The target is a STAS/SEC14 domain-containing protein from Ferrovibrio.

Target sequence: MSDVVAETQRFRQGDRIDFVDIRVRDGLLIIEIAGAPDTAKVLDGMRAGYEAGWILTDMPTLVDVSGFQGKIDWAAIKRVSELAAWGGKAQPSRVAYISPDYFFSFVIKAVSILFPRALHRMFSDRRAALVWLQAPQPH

Starting minibinder sequence: MESRRERRERRRRELEREFEALNAQADEAFDEARRNGGFTPEVQRYLDELSRLYERLIELLNQ

Backbone model:
């Protein structure tokens, strides 16, 4: 009964327009939030991934909010920070954000307070974010 | 004679200026919160205000 573990490491909730999608691919945590989804689903997904063991505290992370149109729920973000999703003991993890515009940058300041063991950086281009996330040393 | 497009651009620039002023006003509070390792009540109030301005900017971008 030591079967092949299913490699779908994913939490997805919502519909085609308003959704939260959290998955792991090649050691990279990918969080996508689009439209105006139920913000509690972000916490649900992060908790589910931690409890199942496929989200680890030191994973490099891509947060794609380029399609986000909802309201920022600071209570939910603070509750995610209590799960300690980002930052390892030996080295900081990198968190890249694909944002809809420059004005989203105030969120980066706030997450730097809540997740101090991580390096947070905003990008307009997914390829540049992936290059930074794969670099040999944290920036 | 301001067109609908020109009015939207003016409103956007006004909101952008207000947002940037509030960000600058908040810088010291954010720095203090970072040193203390968590949100303070003052930072939370700034985040609420910045979030409301951001939501209005997004509404204009979707018109």
């Amino acid at each position: 009964m030591s079967d092949v573990v299913a490699e779908t490491q994913r939490f997805r909730q919502g519909d085609r327009i308003d959704f939260v999608d959290i998955r792991v691919r090649d050691g990279l945590l990918i969080i996508e939030i689009a439209g105006a989804p139920d913000t509690a689903k972000v916490l649900d997904g992060m908790r589910a991934g931690y409890e199942a063991g496929w989200i680890l505290t030191d994973m490099p992370t891509l947060v794609d909010v380029s399609g986000f149109q909802g309201k920022i729920d600071w209570a939910a973000i603070k509750r995610v920070s209590e799960l300690a999703a980002w930052g390892g003991k030996a080295q900081p993890s990198r968190v890249a954000y694909i944002s809809p515009d420059y004005f989203f940058s105030f969120v980066i300041k706030a997450v730097s307070i809540l997740f101090p063991r991580a390096l947070h950086r905003m990008f307009s281009d997914r390829r540049a974010a992936l290059v930074w996330l794969q670099a040999p040393q944290p920036h | 004679m301001e067109s609908r497009r020109e009015r939207r651009e003016r409103r956007r620039r006004e909101l952008e200026r207000e947002f940037e002023a509030l960000n600058a006003q908040a810088d010291e509070a954010f720095d203090e919160a970072r040193r203390n390792g968590g949100f303070t009540p003052e930072v939370q109030r700034y985040l609420d205000e910045l979030s409301r301005l951001y939501e209005r900017l997004i509404e204009l971008l979707n018109q």

All structures and binding outcomes described here are computational predictions, not measurements.

## Step 1: F19M and E55M

Changing the starting binder by F19M and E55M is predicted to be severely damaging, so the parent sequence stays as it is. On binder helix 1, Met19 still meets the target's Phe103 and Phe106, and on helix 2, Met55 still lies against target Lys71. However, binder Leu47 and Tyr54 both lose target Phe106. A flexible methionine may support this aromatic cluster less well than a rigid ring.

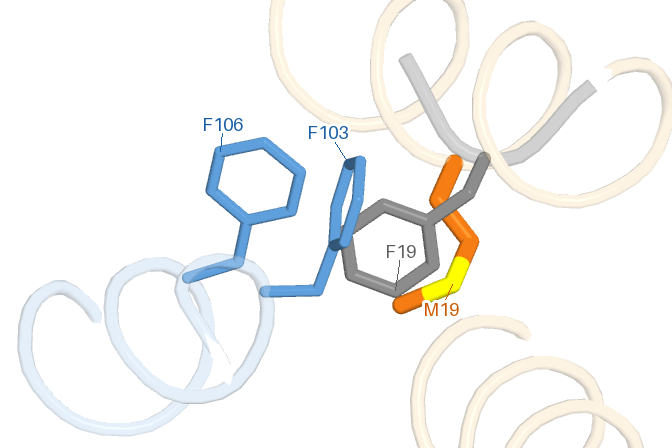
F19M beside target Phe103 and Phe106, with the old side chain in gray, the new one in orange and target residues in blue. Only one of the repeated predictions is pictured each time, with dashes for its possible hydrogen bonds; the text counts only contacts that most of the models share.

## Step 2: Y54R and L60V

Y54R with L60V is predicted to be tolerated, but brings no gain and is not kept. Binder Arg54 gives up the tyrosine's contact with target Phe106, stays against Phe103 and Phe104, and forms a salt bridge with Asp101. The charge pair plausibly makes up for the lost ring. Binder position 60 has no lasting contact with either side chain.

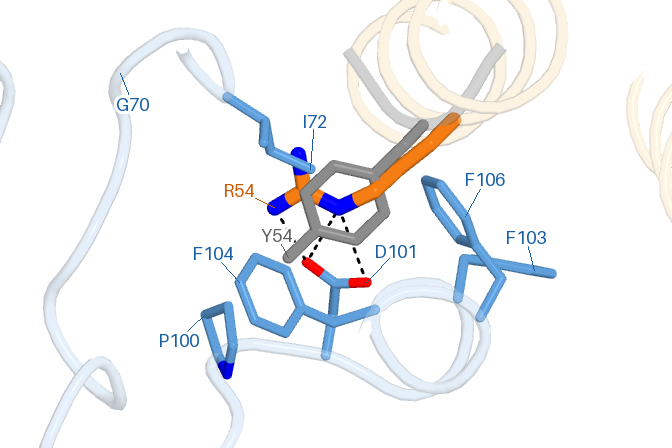
Y54R among target residues including Asp101, Phe103, Phe104 and Phe106.

## Step 3: N23V and R34V

Two changes in helix 1, N23V and R34V, are predicted to be neutral, leaving the parent sequence in place. Binder Asn23 only grazes target Phe106 and Lys109, and Val23 finds no steady partner. Binder position 34 brushes target Ile113 before and after, so little seems to be at stake.

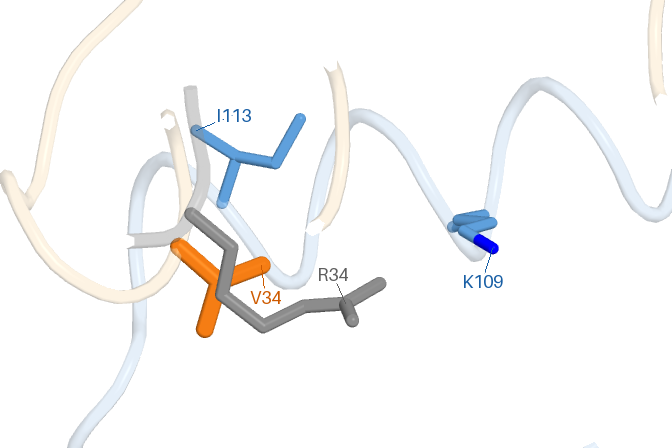
R34V near target Lys109 and Ile113.

## Step 4: F19E and L57A

The combination of F19E and L57A is predicted to be highly damaging and is dropped. Binder Glu19 leaves the target's Phe103 and Phe106 for Phe104 and a hydrogen bond to Ser105. Binder Ala57 shifts from target Phe103 to Tyr102 and Phe104, and binder Glu16 loses that same ring. The likely cost is uncovering target Phe103 while bringing a carboxylate into a hydrophobic patch.

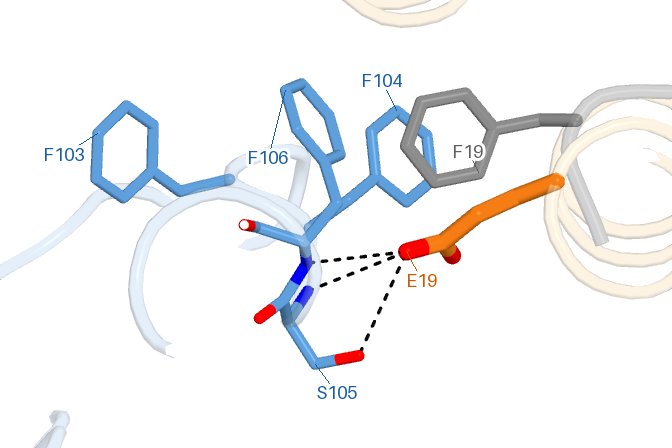
F19E with target Phe103, Phe104, Ser105 and Phe106.

## Step 5: L47I and Y54A

Together, L47I and Y54A are predicted to be damaging, and neither is retained. Binder Ile47 keeps target Trp74 and Ala110 but no longer reaches Phe106. Where binder Tyr54 spans target Phe103, Phe104 and Phe106, alanine reaches only Phe104. Binder Glu16, Phe19 and Leu57 also come away from target Phe103, suggesting that a large side chain at 54 helps seat its neighbors.

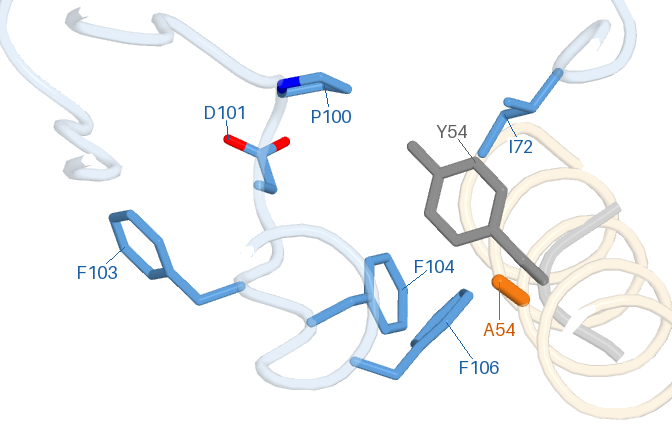
Y54A facing target residues including Phe103, Phe104 and Phe106.

## Step 6: Q44E and L47I

Pairing Q44E with L47I is predicted to be advantageous, and both enter the parent sequence. In binder helix 2, Gln44 only skims target Trp74, whereas Glu44 forms a salt bridge with target Lys78. Binder Ile47 again holds target Trp74 and Ala110 without Phe106, and binder Tyr54 picks up target Ile72 and Asp101. The new charge pair is an appealing explanation, though it is not tested alone.

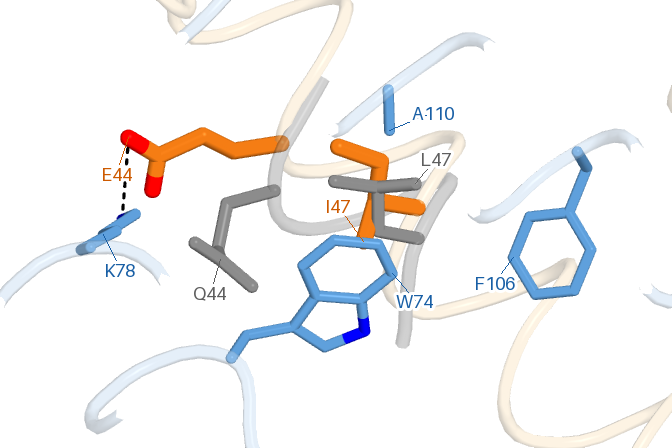
L47I and Q44E with target Trp74, Lys78, Phe106 and Ala110.

## Step 7: L50H and L61K

L50H and L61K, both in helix 2, are predicted to be advantageous and are carried forward. Binder His50 preserves the leucine's contact with target Phe106 and adds a hydrogen bond to the backbone of Phe103. Binder Lys61 forms a salt bridge with target Asp101, where leucine has no steady partner. On helix 1, binder Leu15, Phe19 and Leu22 gain target Phe103, Tyr102 and Phe106, respectively. Either change could help by adding a polar bond without sacrificing hydrophobic contact.

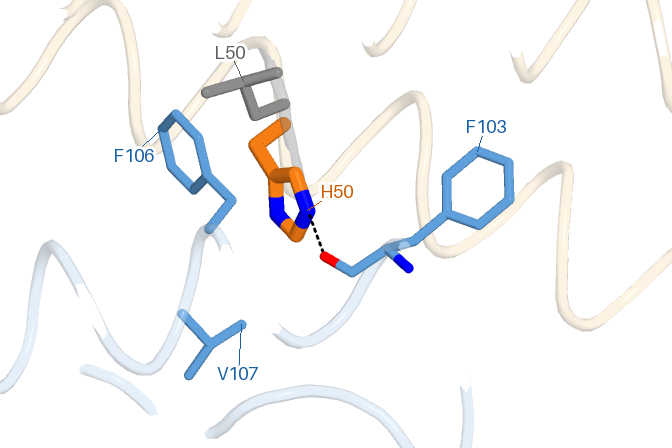
L50H beside target Phe103, Phe106 and Val107.

## Step 8: E16N and Y54H

Introducing E16N and Y54H is predicted to be damaging, so the parent sequence stands. Binder Asn16 loses the glutamate's contact with target Phe103. Binder His54 keeps that ring but gives up target Ile72, Phe104 and a hydrogen bond to Asp101. Both replacements are shorter, and they may simply lack the reach.

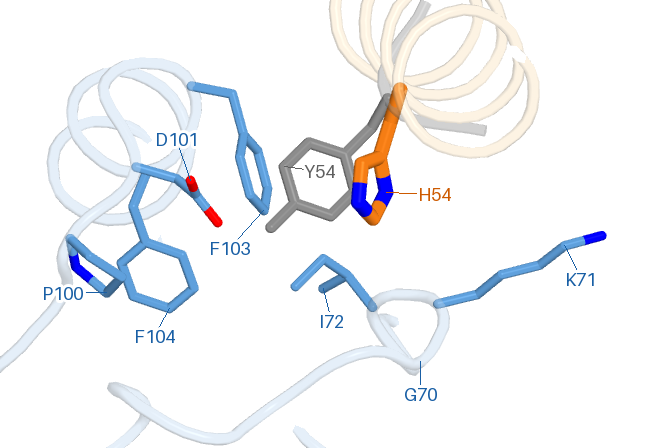
Y54H among target residues including Ile72, Asp101, Phe103 and Phe104.

## Step 9: R12W and A33W

The helix 1 changes R12W and A33W are predicted to be strongly damaging and are discarded. Each gains contact locally: binder Trp12 settles against target Phe103, which arginine only grazes, and binder Trp33 extends beyond target Ile113 to Leu114. But Phe39, in the binder's loop, loses target Trp74, Ala110 and Ile113. Bulk at binder position 33 probably crowds this loop residue out of its seat.

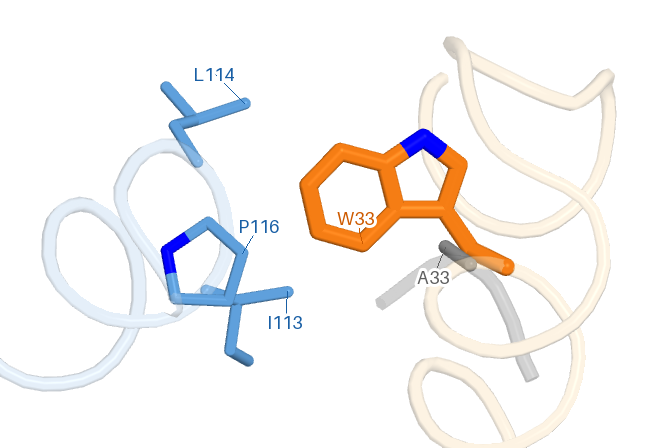
A33W near target Ile113, Leu114 and Pro116, with the old binder laid onto the new pose.

## Step 10: L22N and K61R

L22N plus K61R is predicted to be damaging and goes no further. Binder Asn22 hardly reaches target Phe106, against which leucine rests, while binder Arg61 maintains the salt bridge to target Asp101. Elsewhere, binder Leu53 loses target Phe103, and binder Tyr54 loses target Ile72 and its hydrogen bond to Asp101. Since the charge pair survives, poorer packing seems the likelier cause.

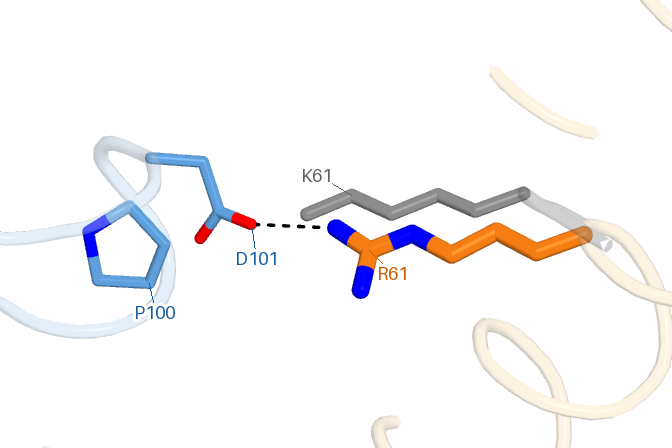
K61R next to target Pro100 and Asp101.

## Step 11: L15F and Y46T

Making L15F and Y46T is predicted to be very damaging, and the pair is set aside. Binder Phe15 meets target Phe103 as leucine does, and binder Thr46 engages target Phe106 more than tyrosine does. Those contacts do not explain the result. The cost may be indirect, since binder Leu53 and Tyr54 suffer the same losses as in step 10.

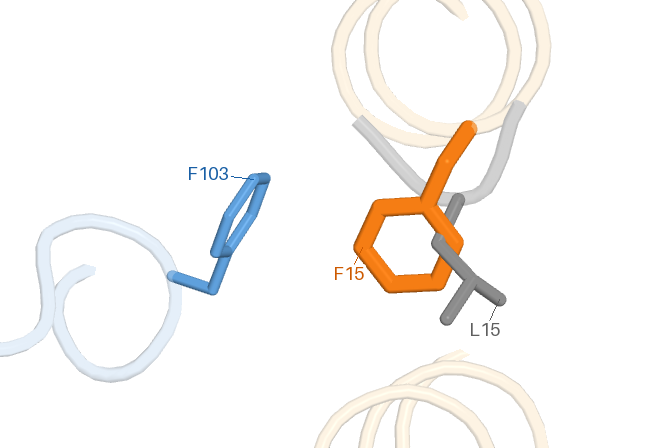
L15F beside target Phe103.

## Step 12: A26S and L53V

A26S and L53V are predicted to be severely damaging, leaving the parent sequence unchanged. Binder Ser26 trades a glancing contact with target Phe106 for one with Lys109, and the shorter binder Val53 scarcely reaches target Phe103. Binder His50 also loses its backbone hydrogen bond, and binder Leu22 loses target Phe106. The fit around these rings appears sensitive to small differences in shape.

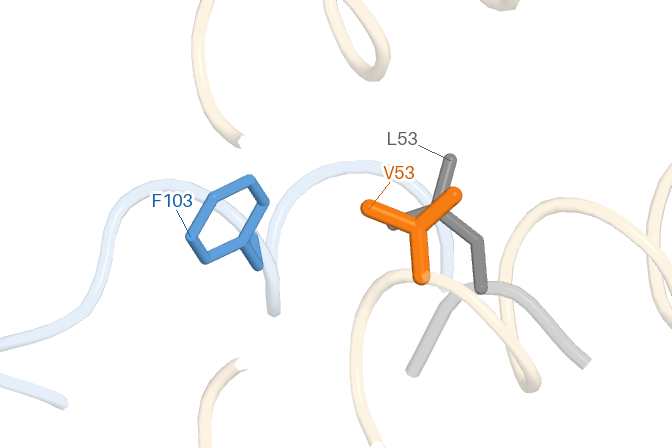
L53V next to target Phe103.

## Step 13: E16D and V43L

Combining E16D with V43L is predicted to be advantageous, giving a new parent sequence. Where binder Glu16 lies against target Phe103, Asp16 rests against target Tyr102 and hydrogen bonds to it. Binder Arg12 gains a salt bridge to target Asp101 as binder Tyr54 lets go of that residue, and binder Glu55 loses a salt bridge to target Lys71. Binder position 43 only skims target Ile113 either way, so the benefit may come from the rearranged polar contacts, though neither change is isolated.

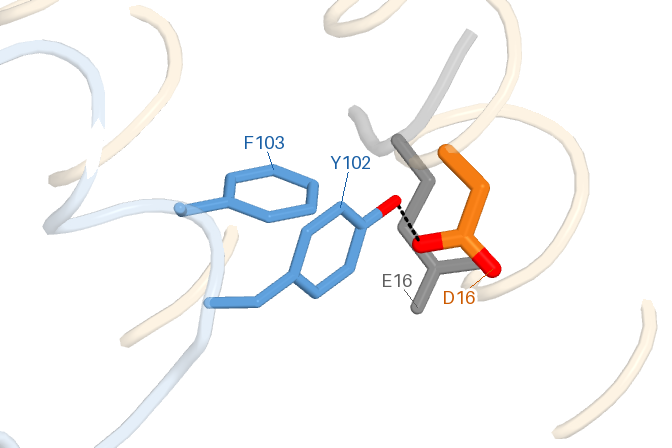
E16D with target Tyr102 and Phe103.

## Step 14: L22F and N23L

The adjacent changes L22F and N23L are predicted to be tolerated, without displacing the parent sequence. Binder Phe22 stays on target Phe106, and binder Leu23 joins it more closely than asparagine does. Meanwhile, the hydrogen bond to target Tyr102 passes from binder Asp16 to Glu20, and binder Ile47 loses target Ala110. Gains and losses seem to cancel.

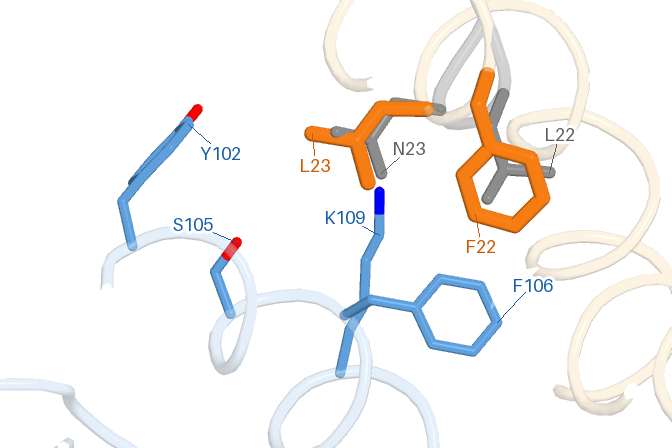
N23L and L22F with target Tyr102, Ser105, Phe106 and Lys109.

## Step 15: R12I and A26K

R12I together with A26K is predicted to be highly damaging and is rejected. Binder Ile12 cannot replace the arginine's salt bridge to target Asp101. Binder Lys26 lies against target Phe106, which alanine only brushes, but brings its positive charge close to target Lys109. Binder Leu15, Leu22 and Leu53 also lose their aromatic partners. Lost attraction and new repulsion could both contribute.

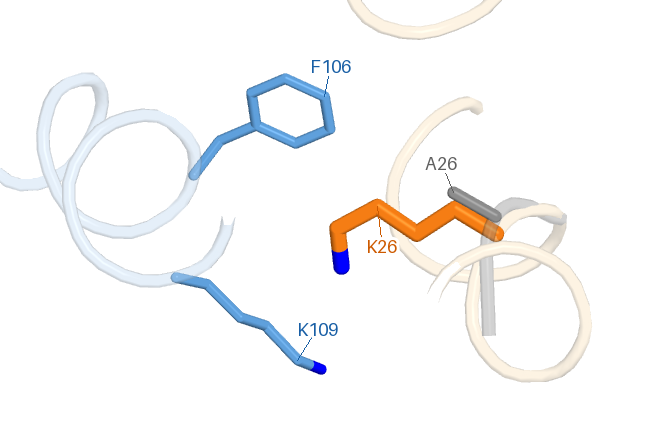
A26K near target Phe106 and Lys109.

## Step 16: F19Y and F39Y

Adding hydroxyls through F19Y and F39Y is predicted to be tolerated, though neither is adopted. Binder Tyr19 retains target Tyr102, Phe103 and Phe106, adding hydrogen bonds to their backbone and to Ser105. Binder Tyr39 bonds to the backbone of target Ala110 and keeps the phenylalanine's partners except Trp74. The new bonds may only repay the cost of taking the hydroxyls out of water.

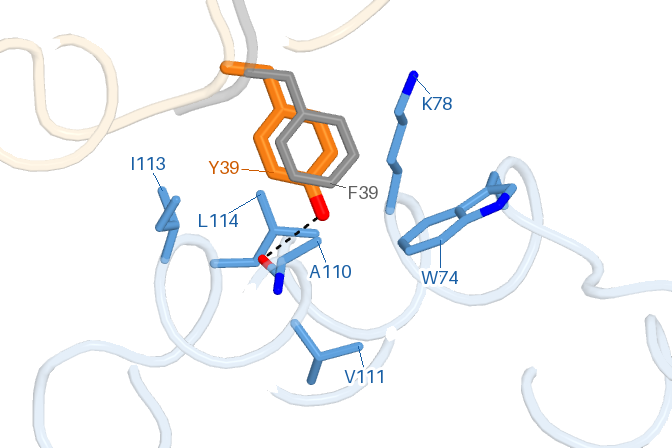
F39Y among target residues including Trp74, Lys78, Ala110, Ile113 and Leu114.

## Step 17: E20N and I47L

E20N and the reversal I47L are predicted to be neutral, so the parent sequence holds. Binder position 20 stays at the fringe of target Tyr102, while binder Leu47 regains target Phe106 alongside Trp74 and Ala110. Leucine and isoleucine look interchangeable here, which points indirectly to Q44E as the useful change in step 6.

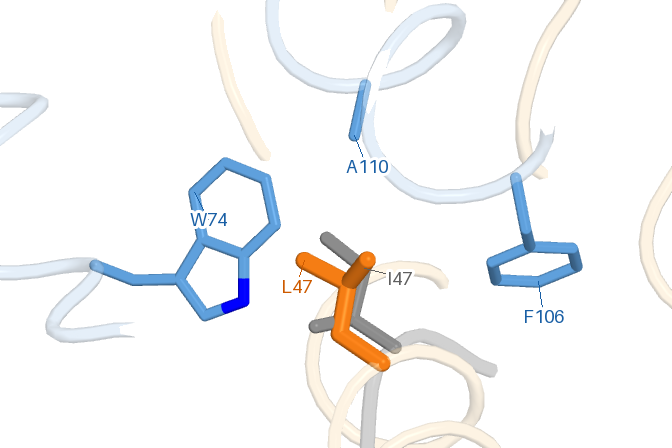
I47L with target Trp74, Phe106 and Ala110.

## Step 18: D16E and L53A

The reversal D16E, made with L53A, is predicted to be damaging and is not kept. Binder Glu16 returns from target Tyr102 to Phe103, and the salt bridge between binder Arg12 and target Asp101 disappears. Binder Ala53 loses the leucine's contact with target Phe103. Undoing the polar contacts of step 13 and trimming the hydrophobic ones are both plausible causes.

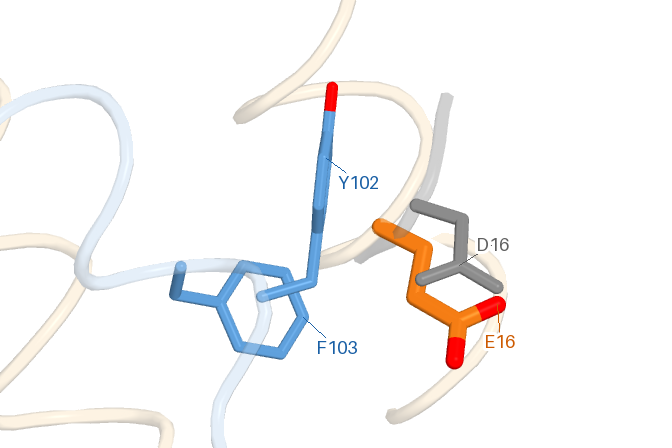
D16E beside target Tyr102 and Phe103.

## The resulting design

The best design overall comes from step 13 and carries E16D, V43L, Q44E, L47I, L50H and L61K. It is predicted to be far better than the start, with a confidently modelled interface.

Final sequence: MESRRERRERRRRELDREFEALNAQADEAFDEARRNGGFTPELERYIDEHSRLYERLIELKNQ

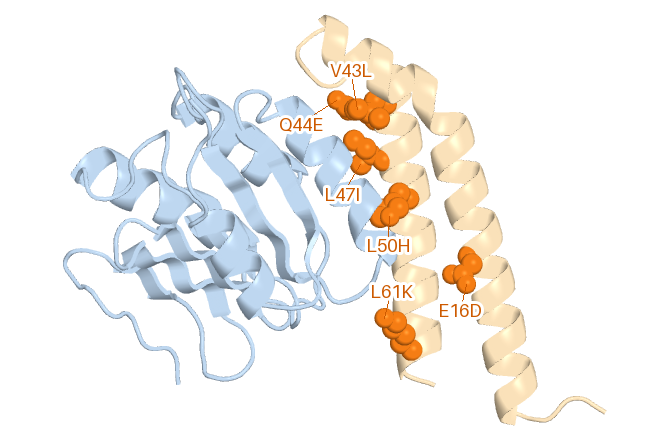
The whole final complex, with the target in pale blue, the binder in pale orange and side chains that differ from the start as orange spheres.

## What this target wants from a binder

The predictions favor a close hydrophobic fit around target Phe103 and Phe106, supplied by binder Leu15, Phe19, Leu22, Phe30, Leu53, Tyr54 and Leu57. Most changes come in pairs, so individual preferences are inferred: an aromatic ring at binder position 19, leucine or phenylalanine at 22, leucine at 53, and a long side chain such as tyrosine or arginine at 54. The neighboring target patch of Trp74, Ala110, Ile113 and Leu114 suits a ring at binder position 39, leucine or isoleucine at 47, and a small residue at 33.

Around this core, the favored designs match polar groups: binder Glu44 with target Lys78, binder Arg12 and Lys61 with target Asp101, binder Asp16 with target Tyr102, and binder His50 with the backbone of target Phe103. On the binder, the predictions argue against removing the ring at 19, shortening 53 or 54, crowding Phe39, or placing a positive charge at 26 near target Lys109. Extra bulk or hydrogen bonds do not by themselves improve predicted binding.